Designing a minibinder for a DUF2007 protein

A phenylalanine juts from a helix of the target, a DUF2007 domain-containing protein from a Deltaproteobacteria bacterium, amid a patch of oily and acidic residues. Facing it is a helical minibinder of 90 residues. All structures here are computed, and every verdict on binding comes from a prediction rather than a measurement.

Target: MFETLEGVYATGDLFAIEVAKGVLESNGVFARIKEAGASPYPVSVVTGLADRILLTYPESAKRARELLRLAEEDGVLSGGSLLEG

Starting binder: SERKRRMLRAVVLYMFKEIRELAKEISELASDEKTLRIVKFIEEAVDRGEELIETKDLSEEEYERLMEYNAKAFNKLVSLMAKVEEELAQ

The predicted pose of the binder on its target:
Amino acid sequence: MFETLEGVYATGDLFAIEVAKGVLESNGVFARIKEAGASPYPVSVVTGLADRILLTYPESAKRARELLRLAEEDGVLSGGSLLEG
Amino acid sequence: SERKRRMLRAVVLYMFKEIRELAKEISELASDEKTLRIVKFIEEAVDRGEELIETKDLSEEEYERLMEYNAKAFNKLVSLMAKVEEELAQ
Repeated sequence: MFETLEGVYATGDLFAIEVAKGVLESNGVFARIKEAGASPYPVSVVTGLADRILLTYPESAKRARELLRLAEEDGVLSGGSLLEG
Repeated sequence: SERKRRMLRAVVLYMFKEIRELAKEISELASDEKTLRIVKFIEEAVDRGEELIETKDLSEEEYERLMEYNAKAFNKLVSLMAKVEEELAQ
């Protein structure tokens, strides 16, 4: 059975996506970076301005968004957009 | 140029070191949860930035982005340290 992951954050900034991943992982939330440039499909064209997506398990997505929002409010994370599932 | 990228890399890494040192000082003095959380997020960001530099071949623009982050992070830490010191003086 294949695991379905949910996108929670998108950015074109190489550093921002790593910071966001670190925020999730330091709080015990699984995180994986998907680079849109590895996809030749129209979705990668649509995400051309945000060529990196942070993924997590669907059951963790709400908590992941809350942590990332907090990091944005604290001024630690910037340059990307929270994704609503 | 390659020489400019190497110089920018050195400057970024130096600033990471300064940020870590200030973050450590704040962590040793602060007790409020919000301050400690912000410091921890900044330390994580620096760790990720160092790893990024070690594993990727960054452009001049990407190094300048890291320098911009470092300036903002350092300024935030300076503000937090001032707040902590004021609280300790009471």

The binder's second helix lies along the target's V19, G22 and V23 and reaches its D74, while the third helix meets that phenylalanine, F15. Mutations are always in the binder. Each design is built on and compared with the best design so far, initially the starting one.

Problem: What happens with I to L at position 42 and L to F at position 52? I42 only grazes target V76, while L52 rests against target L14, F15 and E18.

Solution: The predicted effect is strongly negative, and no reliable complex emerges. The ring may crowd the target, or leucine may fit poorly at 42; the pair cannot be separated.

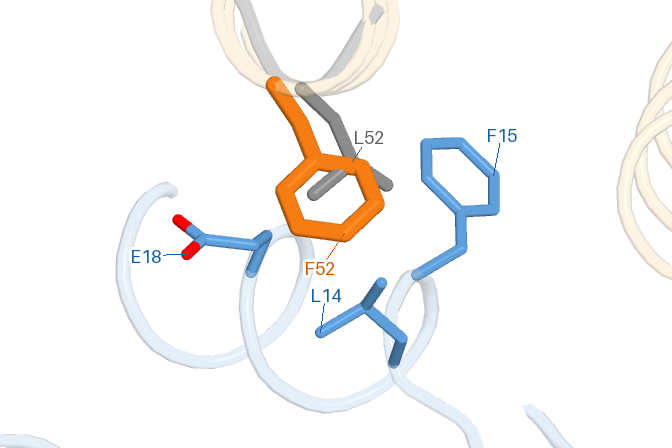
L to F at position 52 on the earlier pose, near target L14, F15 and E18, with the old side chain gray, the new orange and the target blue. Dashes in these pictures mark polar contacts in a single prediction; the text goes by what most predictions agree on, which may be fewer bonds.

Problem: Binder E51 has no lasting contact with the target. What does E to R at position 51 do?

Solution: The design scores about level and is set aside. Arginine finds no partner either, which probably explains why reversing the charge matters so little.

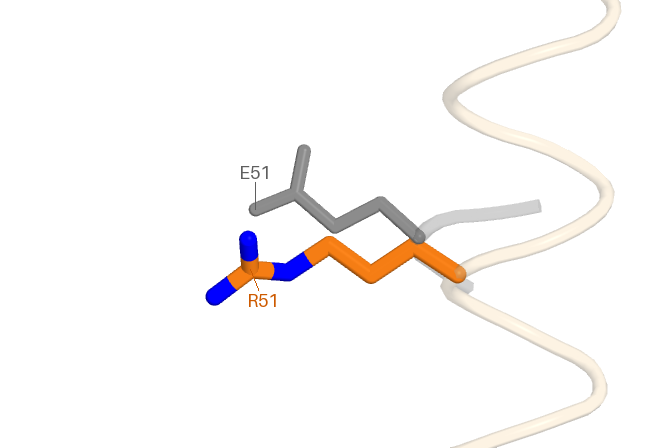
E to R at position 51, with no target residue close enough to draw.

Problem: Binder R6 and K40 also make no lasting target contact. How do R to E at position 6 and K to S at position 40 fare?

Solution: This design is expected to be a stronger binder and becomes the best design so far. Neither new residue engages the target, so contacts do not explain the gain.

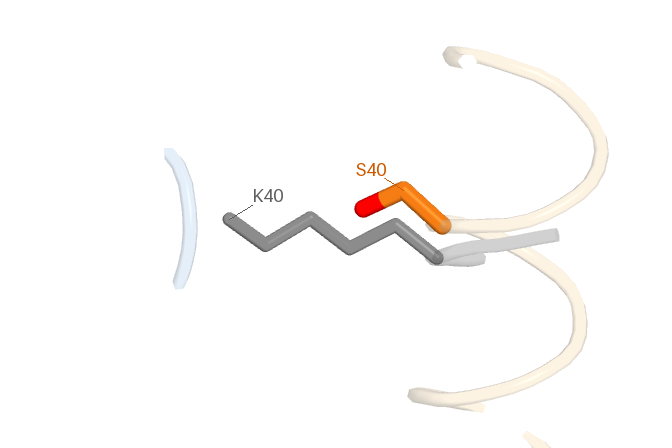
K to S at position 40, with no target residue close enough to draw.

Problem: Binder R37 touches target L70 and forms a salt bridge with D74. Binder Y69 touches target F15 and V76 and hydrogen bonds to the V76 backbone. What follows from R to A at position 37 and Y to L at position 69?

Solution: The pair is predicted to destabilize the complex severely, leaving no trustworthy pose. Losing the charge, the aromatic ring with its hydroxyl, or both could be responsible.

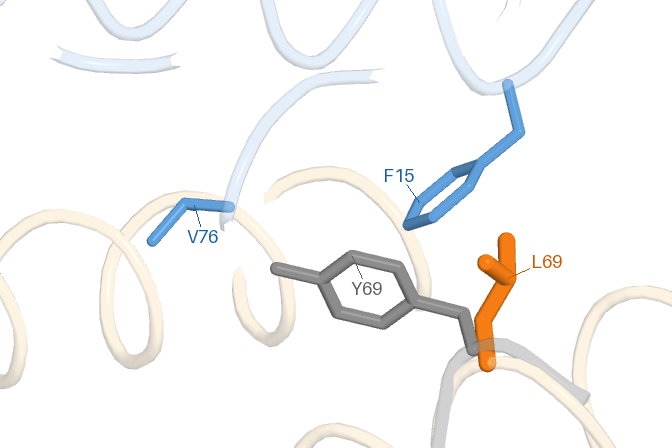
Y to L at position 69 on the earlier pose, near target F15 and V76.

Problem: Binder E44 lies against target G22, and binder R65 forms a salt bridge with target D13. What about E to P at position 44 and R to V at position 65?

Solution: The predicted effect is positive, and both mutations are carried forward. P44 touches target G22 and S26, and V65 trades the salt bridge for contact with target L14. Binder F16, E62 and Y69 also gain contacts, with target F15, L14 and V19 respectively. Closer nonpolar packing may outweigh an exposed charge pair, though this design cannot divide the credit.

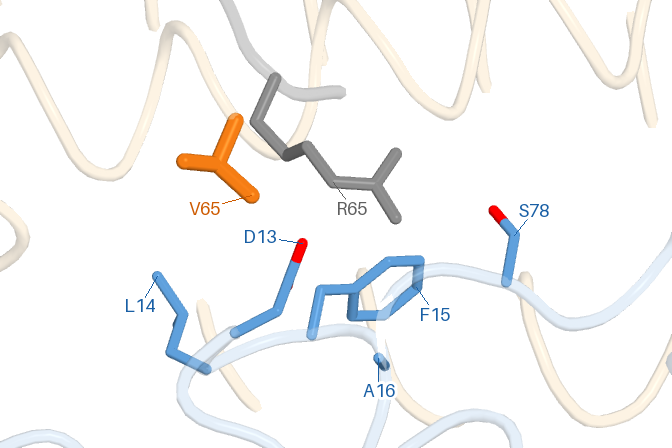
R to V at position 65, near target D13, L14 and F15.

Problem: Binder I38 presses against target D74. What does I to T at position 38 do?

Solution: It scores far above the best design so far and takes its place. T38 keeps the contact and adds a hydrogen bond to target D74. Threonine is branched like isoleucine, but its hydroxyl gives the carboxylate a polar partner, the likely source of the gain.

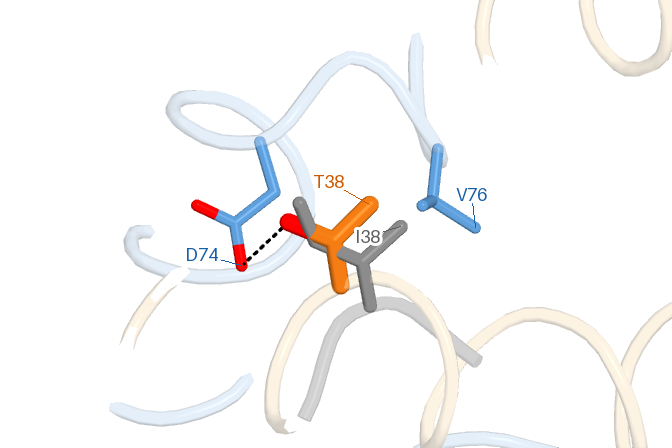
I to T at position 38, near target D74 and V76.

Problem: Binder P44 touches target G22 and S26, while binder Y69 touches target F15 and V19 and bonds to the V76 backbone. How do P to L at position 44 and Y to T at position 69 fare?

Solution: A much weaker binder is expected, with no dependable pose. Threonine probably cannot span the space tyrosine fills, and leucine may be too bulky opposite the target's glycine.

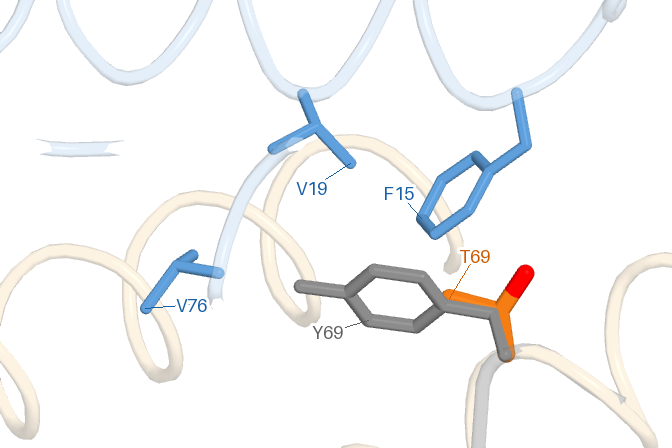
Y to T at position 69 on the earlier pose, near target F15, V19 and V76.

Problem: Binder V65 touches target L14, and binder E68 has no lasting target contact. What comes of V to R at position 65 and E to S at position 68?

Solution: The pair is expected to hurt badly. Neither new residue holds on to the target, and binder K76 loses its hydrogen bond to the backbone of target D74. Valine's lost packing is the likelier cause.

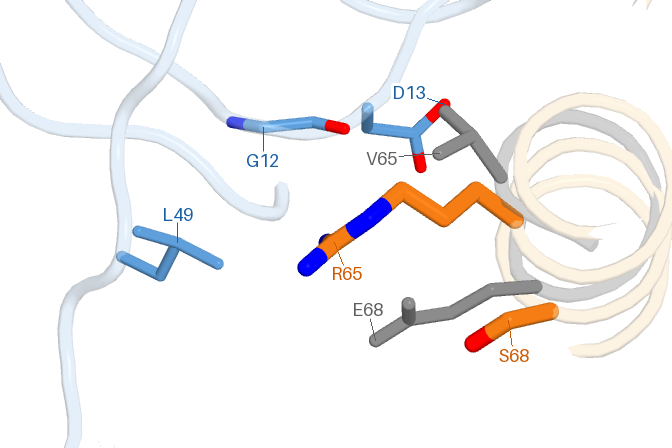
V to R at position 65 and E to S at position 68, near target G12, D13 and L49, with the old binder laid onto the new pose.

Problem: Binder R48 lies along target E18, K21 and G22, pairing with the charge of E18 but close to the like charge of K21. What if R to A at position 48 accompanies V to R at position 65, where valine touches target L14?

Solution: The design scores far below the best design so far. A48 touches target E18 and V19 but cannot form a salt bridge. R65 pairs with target D13, while binder F16 and E62 lose their contacts. Either mutation could contribute.

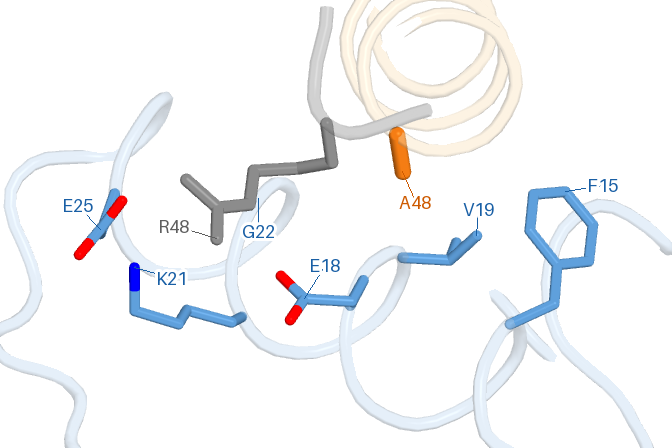
R to A at position 48, near target E18, V19, K21 and G22.

Problem: How does E to R at position 51, which has no target partner, combine with V to R at position 65, which faces target L14?

Solution: The predicted effect is strongly negative. R51 stays unpartnered, and R65 pairs with target D13 as packing by binder F16, E62 and Y69 diminishes. Since the mutation at 51 was neutral alone, suspicion falls on 65.

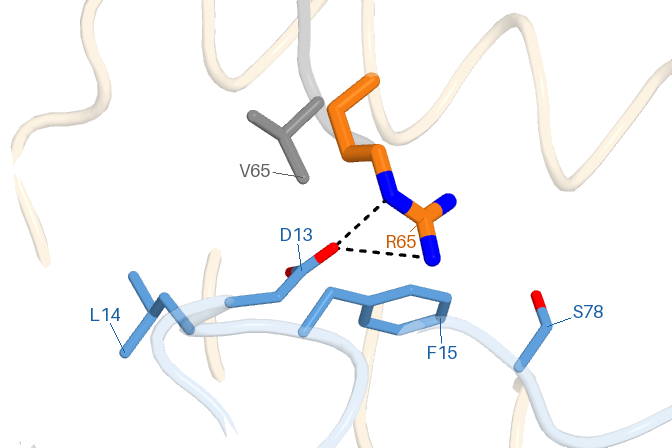
V to R at position 65, near target D13, L14 and F15.

Problem: Binder L66 rests on target F15, and binder E68 has no partner on the target. What do L to I at position 66 and E to S at position 68 change?

Solution: Predicted binding is essentially unchanged, and neither is kept. I66 still meets target F15 and S68 stays free, suggesting that either branched, oily side chain serves at 66.

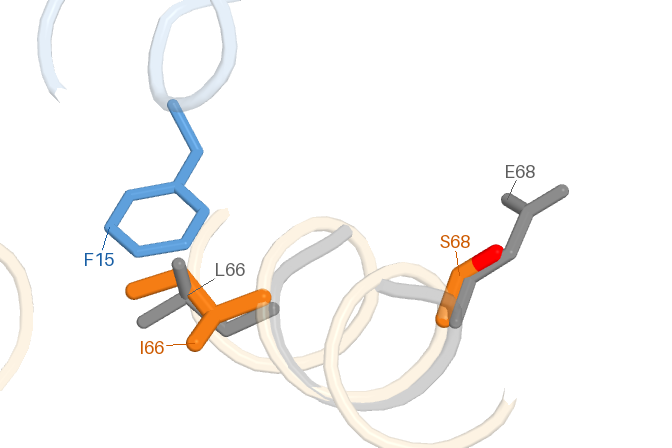
L to I at position 66 and E to S at position 68, with target F15.

Problem: Binder F41 nestles among target V23, L70, A71, D74 and V76, and binder I42 touches target V76. What about F to H at position 41 and I to W at position 42?

Solution: These are predicted to destabilize the complex greatly, and no credible pose remains. Histidine is polar for this mostly oily hollow, and tryptophan may be too large beside it.

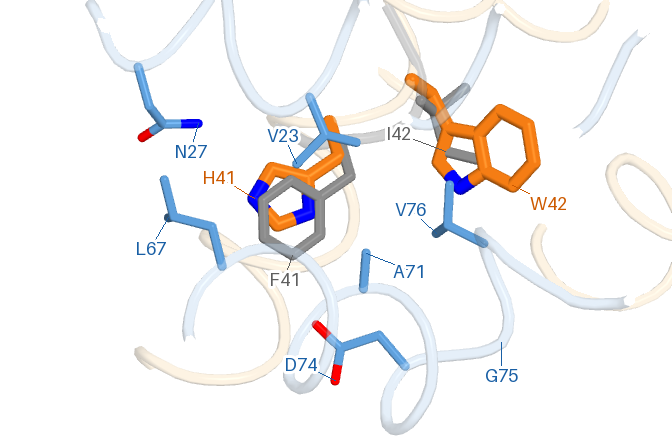
F to H at position 41 and I to W at position 42 on the earlier pose, near target V23, A71, D74 and V76.

Problem: Binder Y69 touches target F15 and V19 and bonds to the backbone of target V76, while binder K76 bonds to that of target D74. How do Y to F at position 69 and K to H at position 76 fare?

Solution: The pair is expected to hurt. F69 retains only target F15. H76 keeps the backbone bond, but binder T38 loses its hydrogen bond to target D74, which may account for some of the drop.

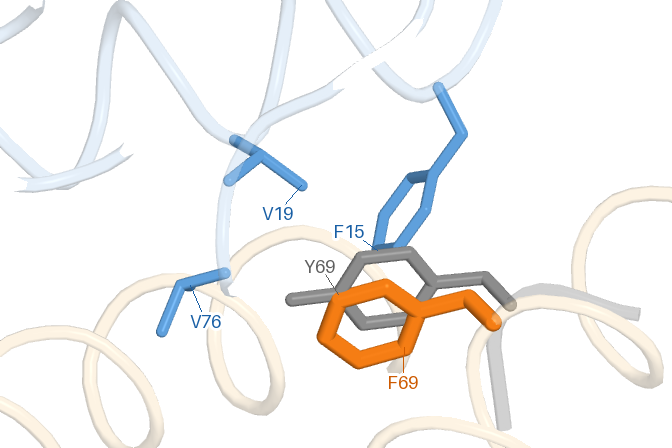
Y to F at position 69, near target F15, V19 and V76.

Problem: What if Y to F at position 69 comes instead with L to I at position 66? Both old residues touch target F15, and tyrosine also reaches target V19 and the V76 backbone.

Solution: The design scores about the same and is not adopted. I66 keeps target F15, and F69 touches target F15, V19 and V76, although the backbone bonds from binder positions 69 and 76 disappear. The ring seems to matter more than its hydroxyl, which points tentatively to histidine in the previous design.

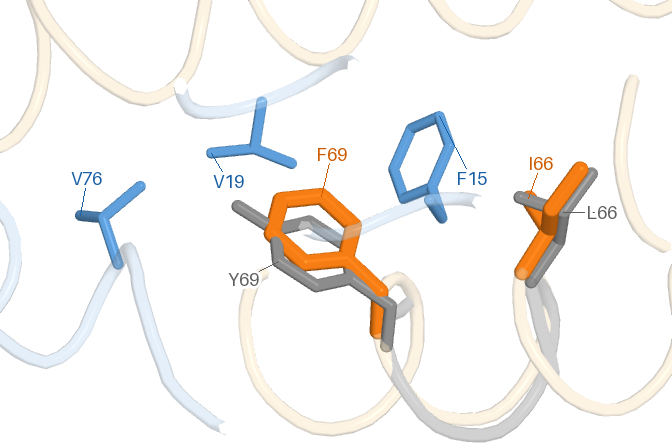
Y to F at position 69 and L to I at position 66, near target F15, V19 and V76.

Problem: Binder R37 touches target L70 and pairs with D74, and binder A45 sits against target V19. What follows from R to H at position 37 and A to V at position 45?

Solution: A far weaker binder is expected, with no convincing pose. Histidine is shorter and mostly uncharged, and valine may push the helices apart; either could be the cause.

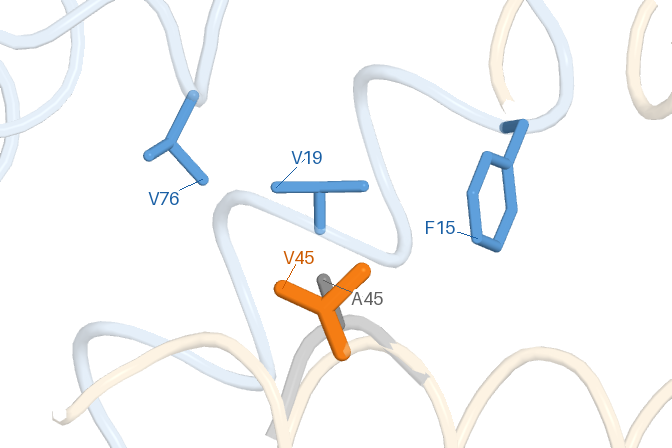
A to V at position 45 on the earlier pose, near target F15, V19 and V76.

Problem: Binder T38 hydrogen bonds to target D74, and binder V65 touches target L14. What do T to A at position 38 and V to R at position 65 do?

Solution: The predicted effect is strongly negative, and the complex cannot be placed reliably. Other designs with R65 keep a pose, so losing the hydroxyl at 38 probably adds to the damage.

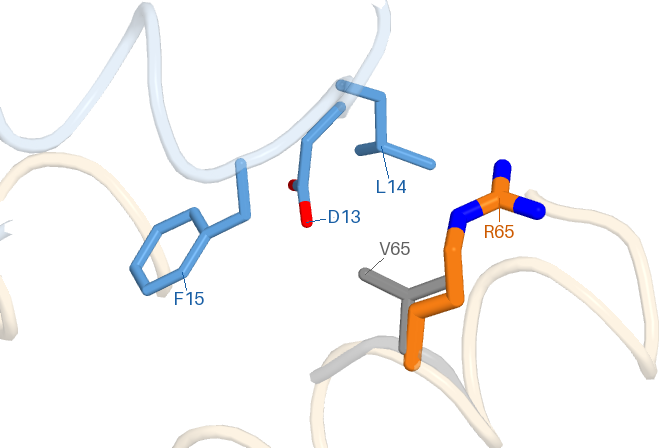
V to R at position 65 on the earlier pose, near target D13, L14 and F15.

Problem: What does V to R at position 65 do alone, given valine's contact with target L14?

Solution: It scores far below the best design so far. R65 forms a salt bridge with target D13 but leaves L14. This mutation alone could explain the earlier drops involving it, and compact nonpolar packing appears worth more here than the charge pair.

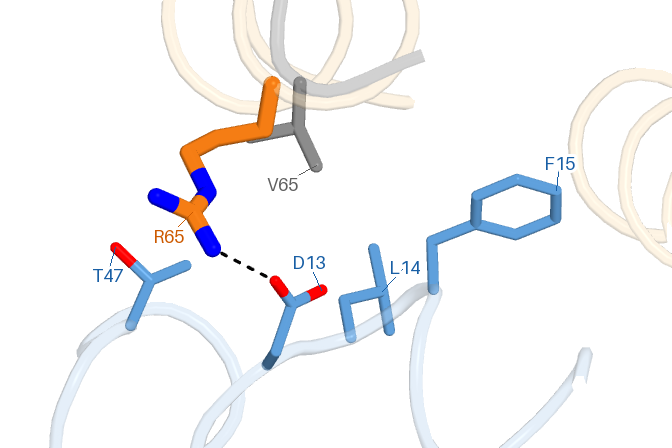
V to R at position 65, near target D13, L14 and F15.

Problem: Binder P44 lies against target G22 and S26. What does P to E at position 44 do alone?

Solution: It is expected to hurt considerably. E44 touches the same residues, but binder R48 switches its salt bridge from target E18 to E25, and binder F16 loses target F15. Proline may shape the helix favorably, or glutamate may sit poorly near the target's acidic E25.

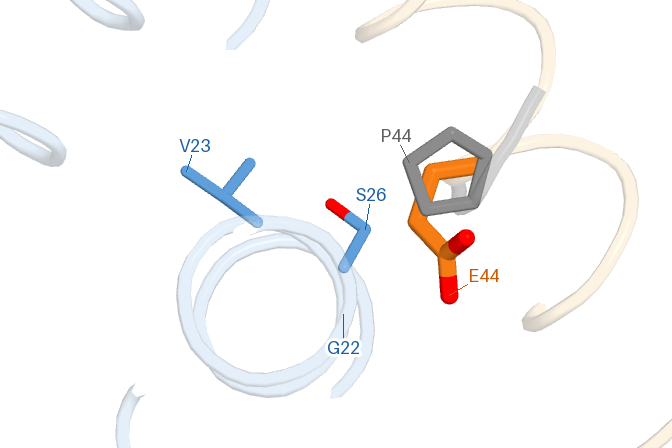
P to E at position 44, near target G22, V23 and S26.

The best design overall carries R to E at position 6, I to T at 38, K to S at 40, E to P at 44 and R to V at 65. Its modelled interface is confident, and it is predicted to bind far better than the starting design.

Final binder: SERKREMLRAVVLYMFKEIRELAKEISELASDEKTLRTVSFIEPAVDRGEELIETKDLSEEEYEVLMEYNAKAFNKLVSLMAKVEEELAQ

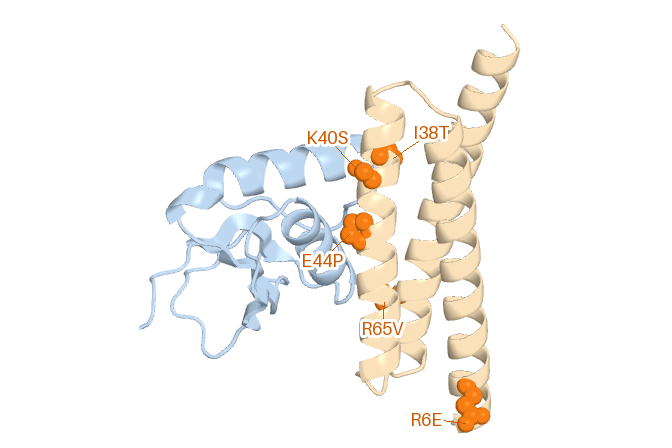
The final complex, target pale blue and binder pale orange, with side chains that differ from the start as orange spheres.

The predictions favor threonine at binder position 38 to hydrogen bond with target D74, proline at 44 against target G22 and S26, and valine at 65 against target L14. Single mutations support each of these choices. Around target F15, they favor leucine or isoleucine at 66 and an aromatic ring at 69.

With less certainty, since these positions change only in pairs, they favor keeping the binder's F41 in the hollow by target V23, a small A45 against target V19, and R37 and R48 for target D74 and E18. Binder I42, L52 and K76 are likewise best retained, while 51 and 68 appear tolerant.

The choices to avoid are arginine at 65, despite its possible salt bridge, and glutamate at 44, and probably also nonaromatic residues at 69, a polar ring at 41 and added bulk at 42 or 45.